Side-chain edits at the interface between a nanobody and the endoribonuclease YoeB

Target, endoribonuclease YoeB from Cyanophyceae: MGDEGDIQRQREAVFQPEFIEDLEYWVSKDRKMALRILKIVKEILRDPFEGIGKPEPLKYEYSGCWSRRINQEHRLVYLVSEDRIDFLKARYHYE

Starting nanobody (VHH): QVQLQESGGGLVQAGGSLRLSCAVSGIAVSSLVNYWYRQAPGKQRELVAIIVDEDTKLYADSAKGRFTISRDNTKNTVYLQMDNLKPEDTAVYYCNALSEDGLYWGQGTQVTVSS

A model of the two together, with the target as the first chain:
Amino acid sequence: MGDEGDIQRQREAVFQPEFIEDLEYWVSKDRKMALRILKIVKEILRDPFEGIGKPEPLKYEYSGCWSRRINQEHRLVYLVSEDRIDFLKARYHYE
Amino acid sequence: QVQLQESGGGLVQAGGSLRLSCAVSGIAVSSLVNYWYRQAPGKQRELVAIIVDEDTKLYADSAKGRFTISRDNTKNTVYLQMDNLKPEDTAVYYCNALSEDGLYWGQGTQVTVSS
């Protein structure tokens, strides 16, 4: 068991406007999907590079961004920095 | 029935602090995802902070470093600690909650930050 009580080492979590638009869509359309997205967010904060949803690094203009599968159609896109993770999108594929 | 009741708003000078409370009844707060929204006059509602559990808290860029969301399962209450307040933080602040069974929201509490 690592140092799970050291919250100073966990990256800070920030949500960006499109992520909020997507989350609000899911809250209105399918609450179970909204809760699933937030569970994936929890996993990303624990380990942004390994875990559920087949983490994949994105290329080119999205350098530093990663994706996780929410389901077959939808992806969660996030930007990993040294001290924080920005949650960018939670609907559709990354484009 | 599930009810959320906000309190702790008021008038504060810029640079000051306030702690908002959201008392939850009818459901254990530990089974919820909680958030704080705010809405300033003439503006769209803005999501400020989300708490999924004690290890999973997310913030808007505008709130990061100044606001802290938390909850106390014993008191069944969600909090938003707001520090270094600015006039642009002036808004009605709403406590909301999400579970598989529903979406719940409170009545709001006014926060006014004077220069």
């Amino acid at each position: 068991m690592g140092d799970e009580g050291d919250i100073q080492r966990q990256r800070e979590a920030v949500f960006q406007p499109e992520f909020i638009e997507d989350l609000e869509y899911w809250v209105s359309k399918d609450r179970k999907m909204a809760l699933r997205i937030l569970k994936i967010v929890k996993e990303i904060l624990r380990d942004p590079f390994e875990g559920i949803g087949k983490p994949e690094p994105l290329k080119y203009e999205y350098s530093g961004c990663w994706s996780r599968r929410i389901n077959q159609e939808h992806r969660l896109v996030y930007l990993v920095s040294e001290d924080r993770i920005d949650f960018l999108k939670a609907r559709y594929h990354y484009e | 029935q599930v009810q959320l009741q906000e309190s702790g708003g008021g008038l504060v000078q810029a640079g000051g602090s306030l702690r908002l409370s959201c008392a939850v009844s009818g459901i254990a707060v530990s089974s919820l995802v909680n958030y704080w929204y705010r809405q300033a006059p003439g503006k769209q509602r803005e999501l400020v902070a989300i708490i999924v559990d004690e290890d999973t808290k997310l913030y808007a860029d505008s709130a990061k470093g100044r606001f802290t969301i938390s909850r106390d399962n014993t008191k069944n209450t969600v909090y938003l600690q707001m520090d270094n307040l600015k006039p642009e933080d002036t808004a009605v602040y709403y406590c909301n909650a999400l579970s598989e069974d529903g979406l719940y929201w409170g009545q709001g509490t006014q926060v006014t930050v004077s220069s």

The site on YoeB had two parts. One was a helical face, where hydrophobic I20, V27, L35, L38 and V41 lay among charged E24, R31, K32 and K42. The other was the strand from E12 to F15, together with R84 and F87. In the starting design, the nanobody's CDR1 and CDR3 met the helical face, while CDR2 and nearby framework residues reached both parts. Residues are numbered sequentially along each chain, without an antibody numbering scheme.

All structures and changes in binding described here were computed, and none was measured. Each step made one edit to the nanobody and was compared with the parent sequence, meaning the best design up to that point.

Step 1. I50F, in CDR2, gave weaker predicted binding. The isoleucine had rested against the target's F15, whereas the phenylalanine reached toward L23, V27 and L38 on the helical face. Nearby, the nanobody's Y37 lost its hydrogen bond to target E24, its L47 exchanged F15 for E24, and its L58 left A13. The ring probably won its new contacts at the cost of disturbing its neighbors, and I50 was kept.

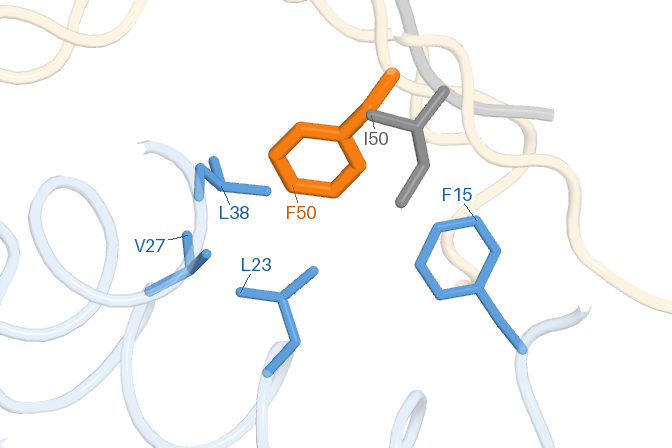
I50F, with the old side chain in gray, the new one in orange, and target residues F15, L23, V27 and L38 in blue. Here and below, any dashes link polar atoms that lie close in one sampled model; the text counts only contacts that most of the models share.

Step 2. The CDR2 edit D53Y underperformed the parent sequence in silico. The aspartate had formed a salt bridge with the target's K42. Tyrosine lay against both K39 and K42 but offered no negative charge, which suggests that the ion pair was worth more than the broader contact.

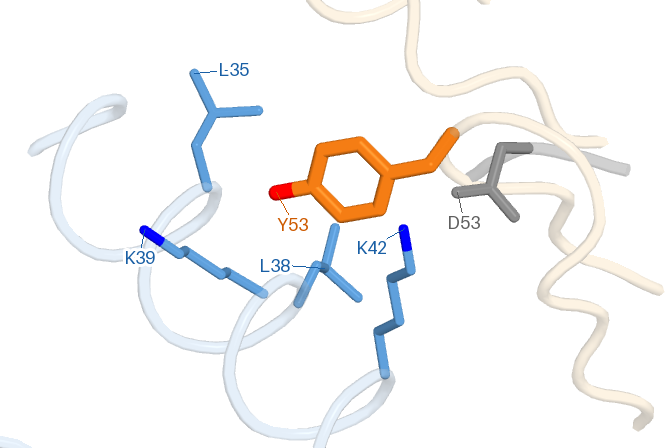
D53Y beside target residues L35, L38, K39 and K42.

Step 3. With Y35F, in CDR1, predicted binding was improved, and the variant became the parent sequence. The tyrosine had only grazed the target's V27, and the phenylalanine only grazed L23, so the contacts explained little. One possibility is that removing the hydroxyl spared the cost of burying a polar group near these hydrophobic side chains.

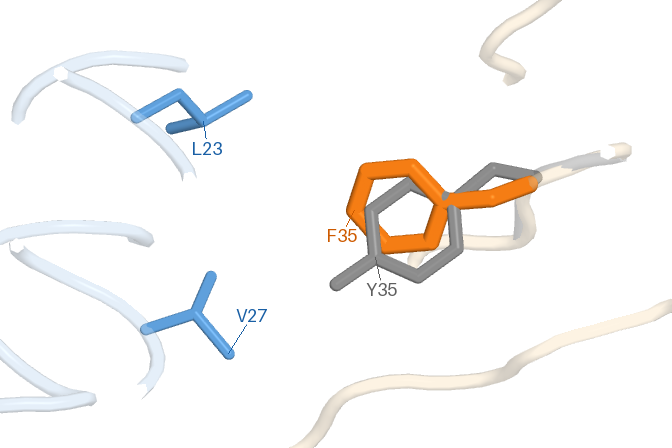
Y35F with target residues L23 and V27.

Step 4. D101Q, in CDR3, left predicted binding essentially unchanged and was not retained. Aspartate and glutamine both made only marginal contact with the target's R31. Although the aspartate was near an arginine, it had formed no salt bridge, and its charge appeared dispensable.

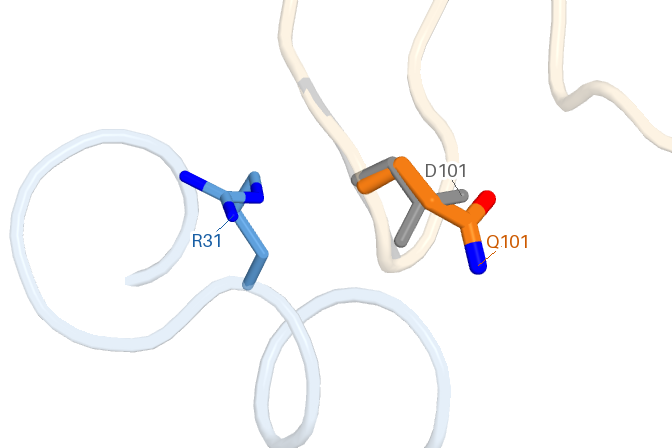
D101Q near target residue R31.

Step 5. For T56D, in CDR2, predicted binding was reduced. Like the threonine, the aspartate lay against the target's K42, but it did not form a salt bridge. The nanobody's V52 gained contact with K42, while its E100 stopped packing against K32. These small shifts gave no clear cause, though a carboxylate that sheds water without pairing its charge can be costly.

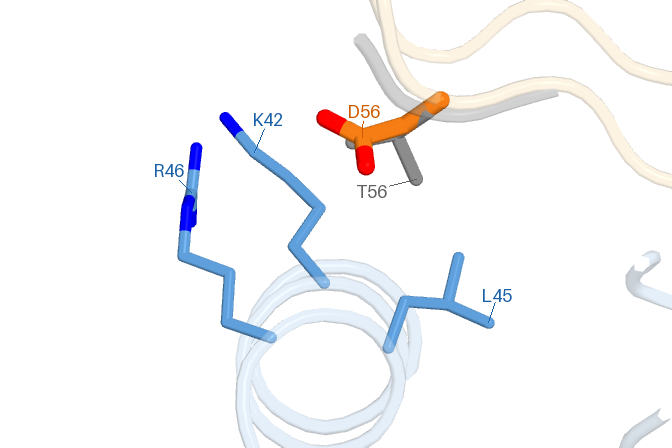
T56D with target residues K42, L45 and R46.

Step 6. L98W, in CDR3, made predicted binding stronger. The leucine had touched the target's V27, R31 and L35, and the tryptophan kept these while extending to A34 and L38. The broad indole probably covered this largely hydrophobic patch more completely. The nanobody's F35 also settled against L23 and its E100 gained a salt bridge to K32. Its E100 and L103 drew back from L35 and V27, respectively, and its K64 lost a salt bridge to E12. The parent sequence now carried Y35F/L98W.

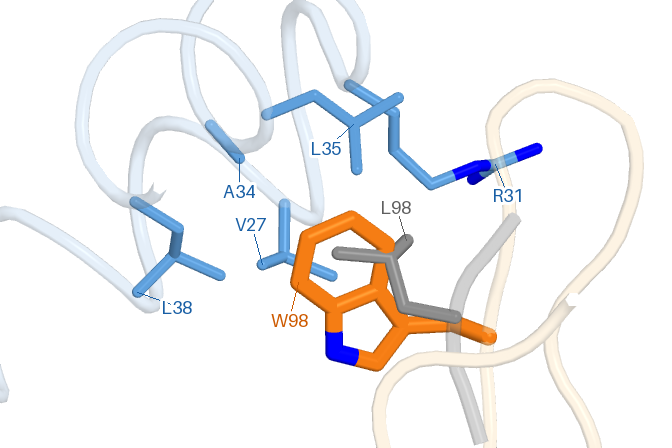
L98W among target residues V27, R31, A34, L35 and L38.

Step 7. The CDR3 edit E100W greatly reduced predicted binding. The glutamate had packed against the target's K32, paired with its charge, and made a backbone hydrogen bond to R31. Tryptophan lost all of this and merely brushed R31. An aromatic ring seemed a poor substitute for an acid at this positively charged part of the helix.

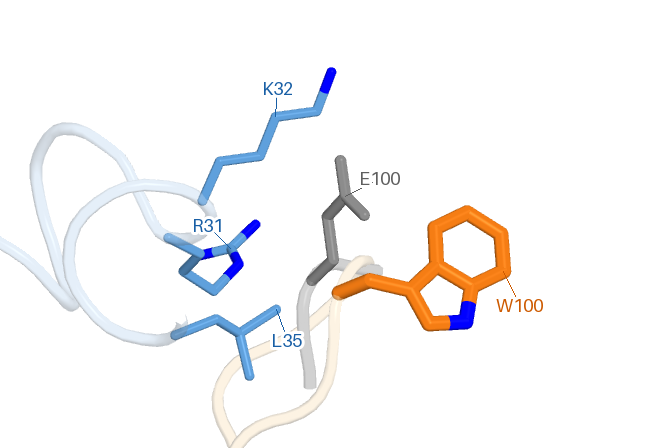
E100W with target residues R31, K32 and L35.

Step 8. L103F, also in CDR3, performed about as well as the parent sequence in silico. The leucine had skimmed the target's V27 and R31, and the phenylalanine packed properly against V27. The distant salt bridge from nanobody K64 to target E12 also returned. Neither gain brought a net benefit, so L103 stayed.

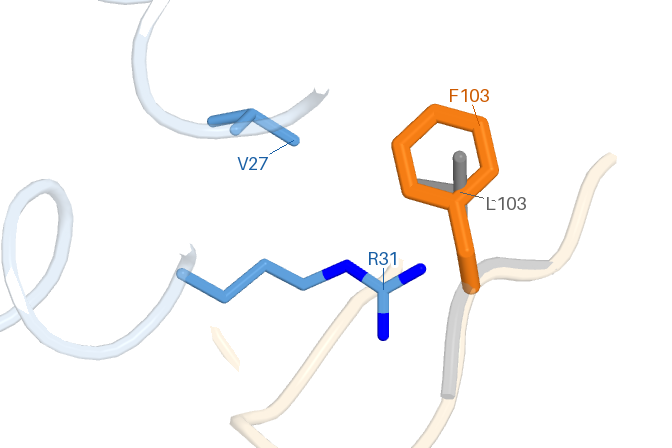
L103F beside target residues V27 and R31.

Step 9. Predicted binding was much weaker with E100K. Like tryptophan before it, lysine gave up the glutamate's interactions with target R31 and K32, keeping only a faint touch on R31. The nanobody's S99 also lost its backbone hydrogen bond to R31 and its F35 left L23, although its L103 gained V27. Repulsion may have contributed, but the similar result with neutral tryptophan pointed to loss of the glutamate as the common cause.

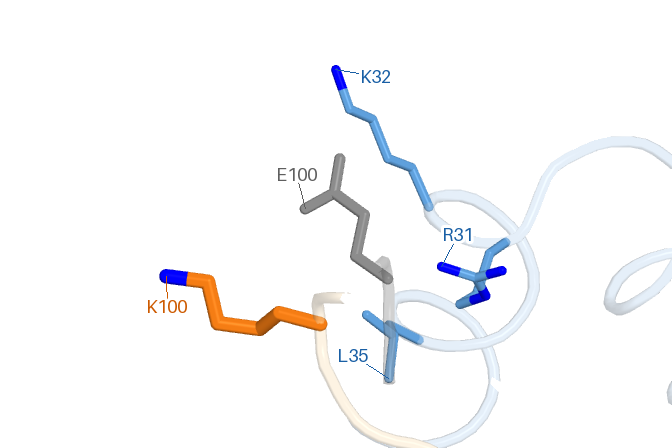
E100K with target residues R31, K32 and L35.

Step 10. Y59R, in CDR2, produced no appreciable change in predicted binding and was set aside. The tyrosine's backbone hydrogen bonds to the target's A13 and F15 survived, as suits interactions made by the main chain. Arginine added a salt bridge to E12 and contact with V14, but came close to the like-charged R84. Meanwhile the nanobody's K64 withdrew from those same target residues, so one basic side chain appeared simply to have taken over from another.

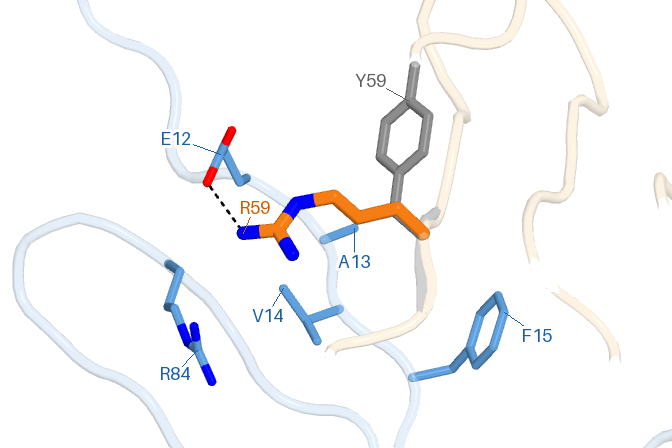
Y59R with target residues E12, A13, V14, F15 and R84.

Step 11. The CDR3 variant G102L was level with the parent sequence by the score. The glycine had scarcely reached the target's R31. With leucine, the backbone made a hydrogen bond to that arginine and the nanobody's L103 packed against it. Such contacts at the rim of an interface may do little more than replace those made with water.

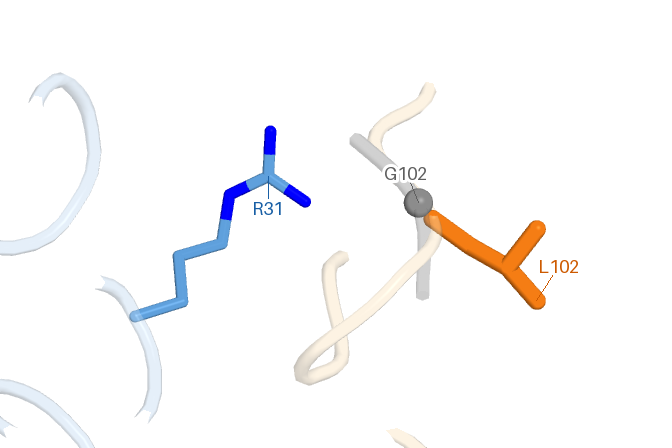
G102L near target residue R31.

Step 12. L103Y left predicted binding about where it had been. Tyrosine turned the leucine's light touch on the target's V27 into fuller packing, just as phenylalanine had. With neither ring making a difference, this position appeared tolerant and peripheral.

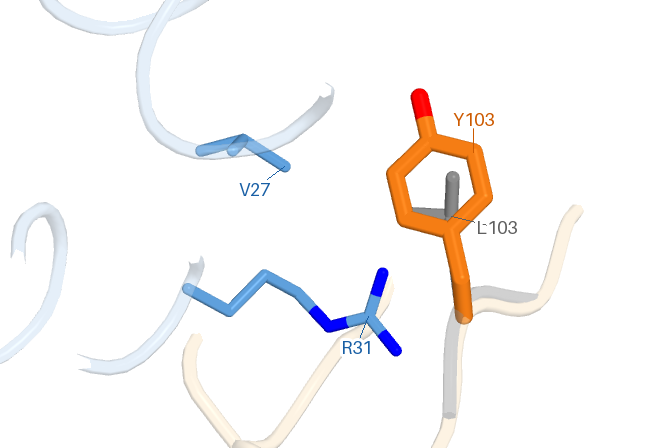
L103Y beside target residues V27 and R31.

Step 13. With G102V, predicted binding was effectively unchanged. Valine, like glycine, hardly met the target's R31, and the loop seemed to accept a branched side chain here. The salt bridge between nanobody K64 and target E12 reappeared far from the edit, without evident benefit.

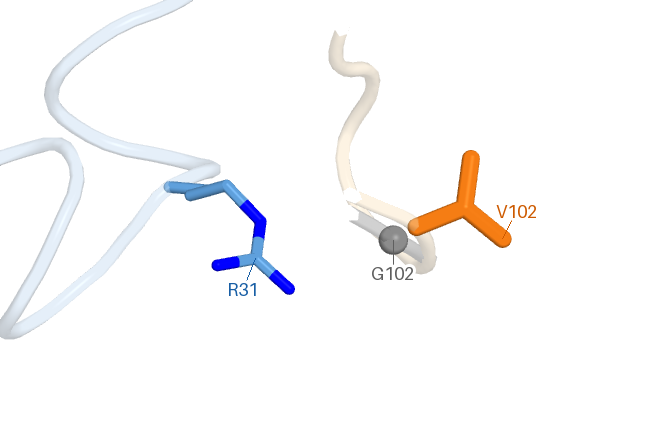
G102V near target residue R31.

Step 14. T56D, now made in the Y35F/L98W parent sequence, underperformed by a wide margin in silico. The threonine had rested on the target's K42, but the variant could not be placed on the target with confidence, so no new contacts could be assigned. The direction agreed with step 5, while the structural cause remained uncertain.

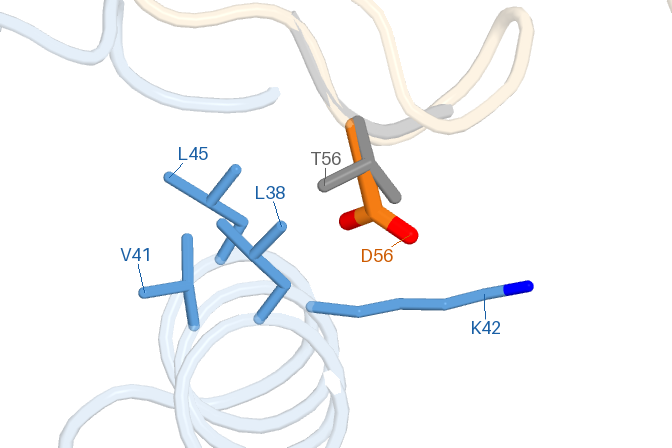
T56D, with the variant laid onto the earlier design's pose, beside target residues L38, V41, K42 and L45.

Step 15. G102Y neither improved nor reduced predicted binding to any real degree. Even this large ring stayed as marginal to the target's R31 as glycine had been, and the bridge from nanobody K64 to target E12 again formed without effect. Side chains at position 102 seemed to have little target surface within reach, and the glycine remained.

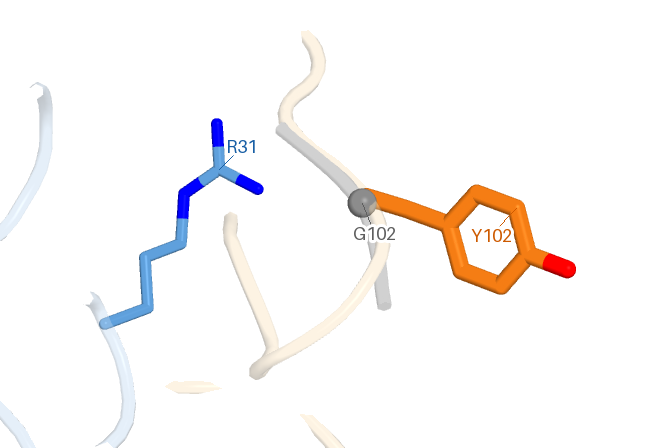
G102Y near target residue R31.

Step 16. L58I, in CDR2, was far inferior to the parent sequence by the score. The leucine had nestled among the target's A13, F15, V41 and F87, whereas its isomer touched only F15. The nanobody's Y59 lost its backbone hydrogen bonds to A13 and F15, and its L47 lost F15. Renewed contacts from its K64 to E12 and its L103 to V27 did not compensate. Branching closer to the backbone probably spoiled the fit in this pocket and unseated the adjoining strand pairing.

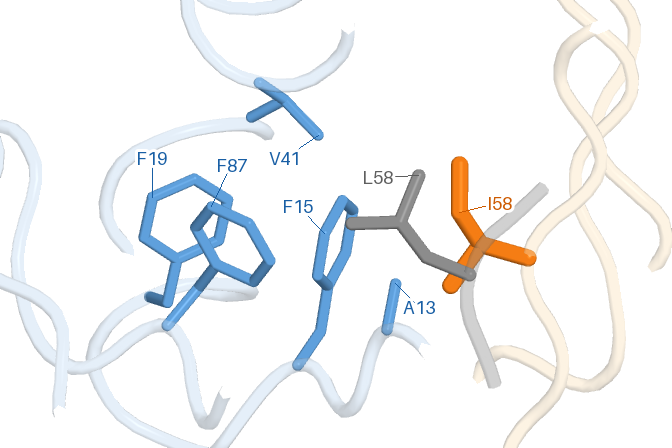
L58I with target residues A13, F15, F19, V41 and F87.

Step 17. The CDR3 edit S99W gave much the same predicted binding as the parent sequence. Tryptophan preserved the serine's backbone hydrogen bond to the target's R31 and added packing against L35, and nanobody K64 regained its bridge to E12. Since the nanobody's W98 already contacted L35, a second ring may have had little to add, and S99 was kept.

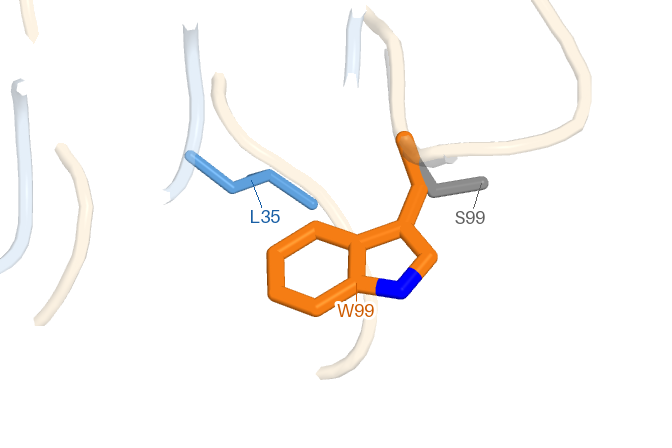
S99W beside target residue L35.

Step 18. T56I made predicted binding much weaker. Isoleucine lay against the target's K42 as threonine had, and the only other change was the return of the bridge from nanobody K64 to target E12. The contacts therefore did not explain the loss. Together with the aspartate results, it suggested a need for threonine's particular combination of small size and an uncharged hydroxyl.

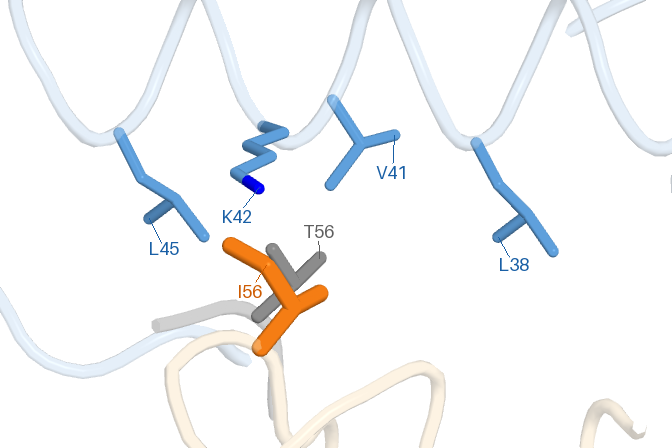
T56I with target residues L38, V41, K42 and L45.

Step 19. With L58Q, predicted binding was sharply reduced. Glutamine touched the target's V14 and F15 but gave up A13, V41 and F87. On the nanobody, F35, L47 and T56 also lost their respective contacts with L23, F15 and K42. Polar glutamine and nonpolar isoleucine had both failed to occupy the pocket, implying that it called for leucine's shape as well as its hydrophobicity.

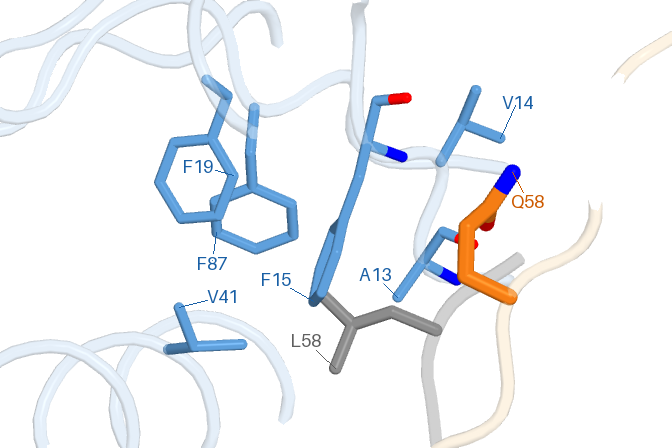
L58Q with target residues A13, V14, F15, F19, V41 and F87.

The best design overall was Y35F/L98W. Its predicted binding was much stronger than that of the starting nanobody, and its interface was modelled with confidence.

Final nanobody: QVQLQESGGGLVQAGGSLRLSCAVSGIAVSSLVNFWYRQAPGKQRELVAIIVDEDTKLYADSAKGRFTISRDNTKNTVYLQMDNLKPEDTAVYYCNAWSEDGLYWGQGTQVTVSS

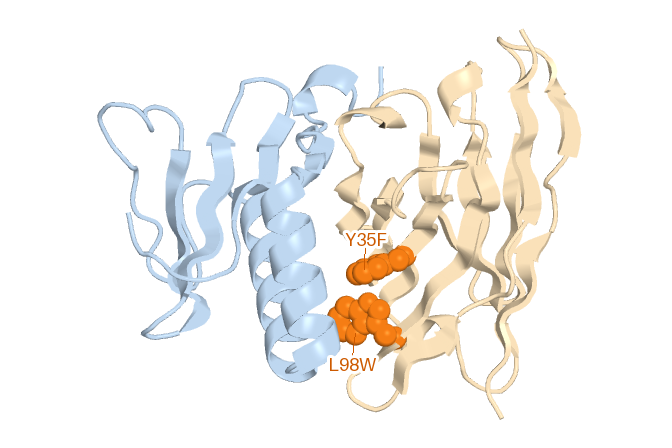
The whole final complex, with the target in pale blue, the nanobody in pale orange, and the side chains changed by Y35F/L98W as orange spheres.

For this target, the predictions favored closely fitted hydrophobic side chains flanked by acidic ones. On the helical face, they preferred tryptophan at nanobody position 98, spanning the target's V27, R31, A34, L35 and L38, and phenylalanine at 35, beside L23. Toward the strand, they preferred leucine at 58, in the pocket of A13, F15, V41 and F87, next to the backbone pairing made by nanobody residue 59. The nanobody's E100 and D53 supplied the negative charges that suited target K32 and K42, and its T56 and I50 fared better than the replacements tried.

The predictions argued against giving up either of those salt bridges, changing the shape or polarity of residue 58, putting aspartate or isoleucine at 56, or placing phenylalanine at 50. The substitutions tried at nanobody positions 59, 99, 101, 102 and 103 were tolerated but unrewarded, even when they added contacts. In the models, extra bulk paid off only at 98, where it covered more of the hydrophobic helical face while leaving the strand pairing and the acidic anchors in place.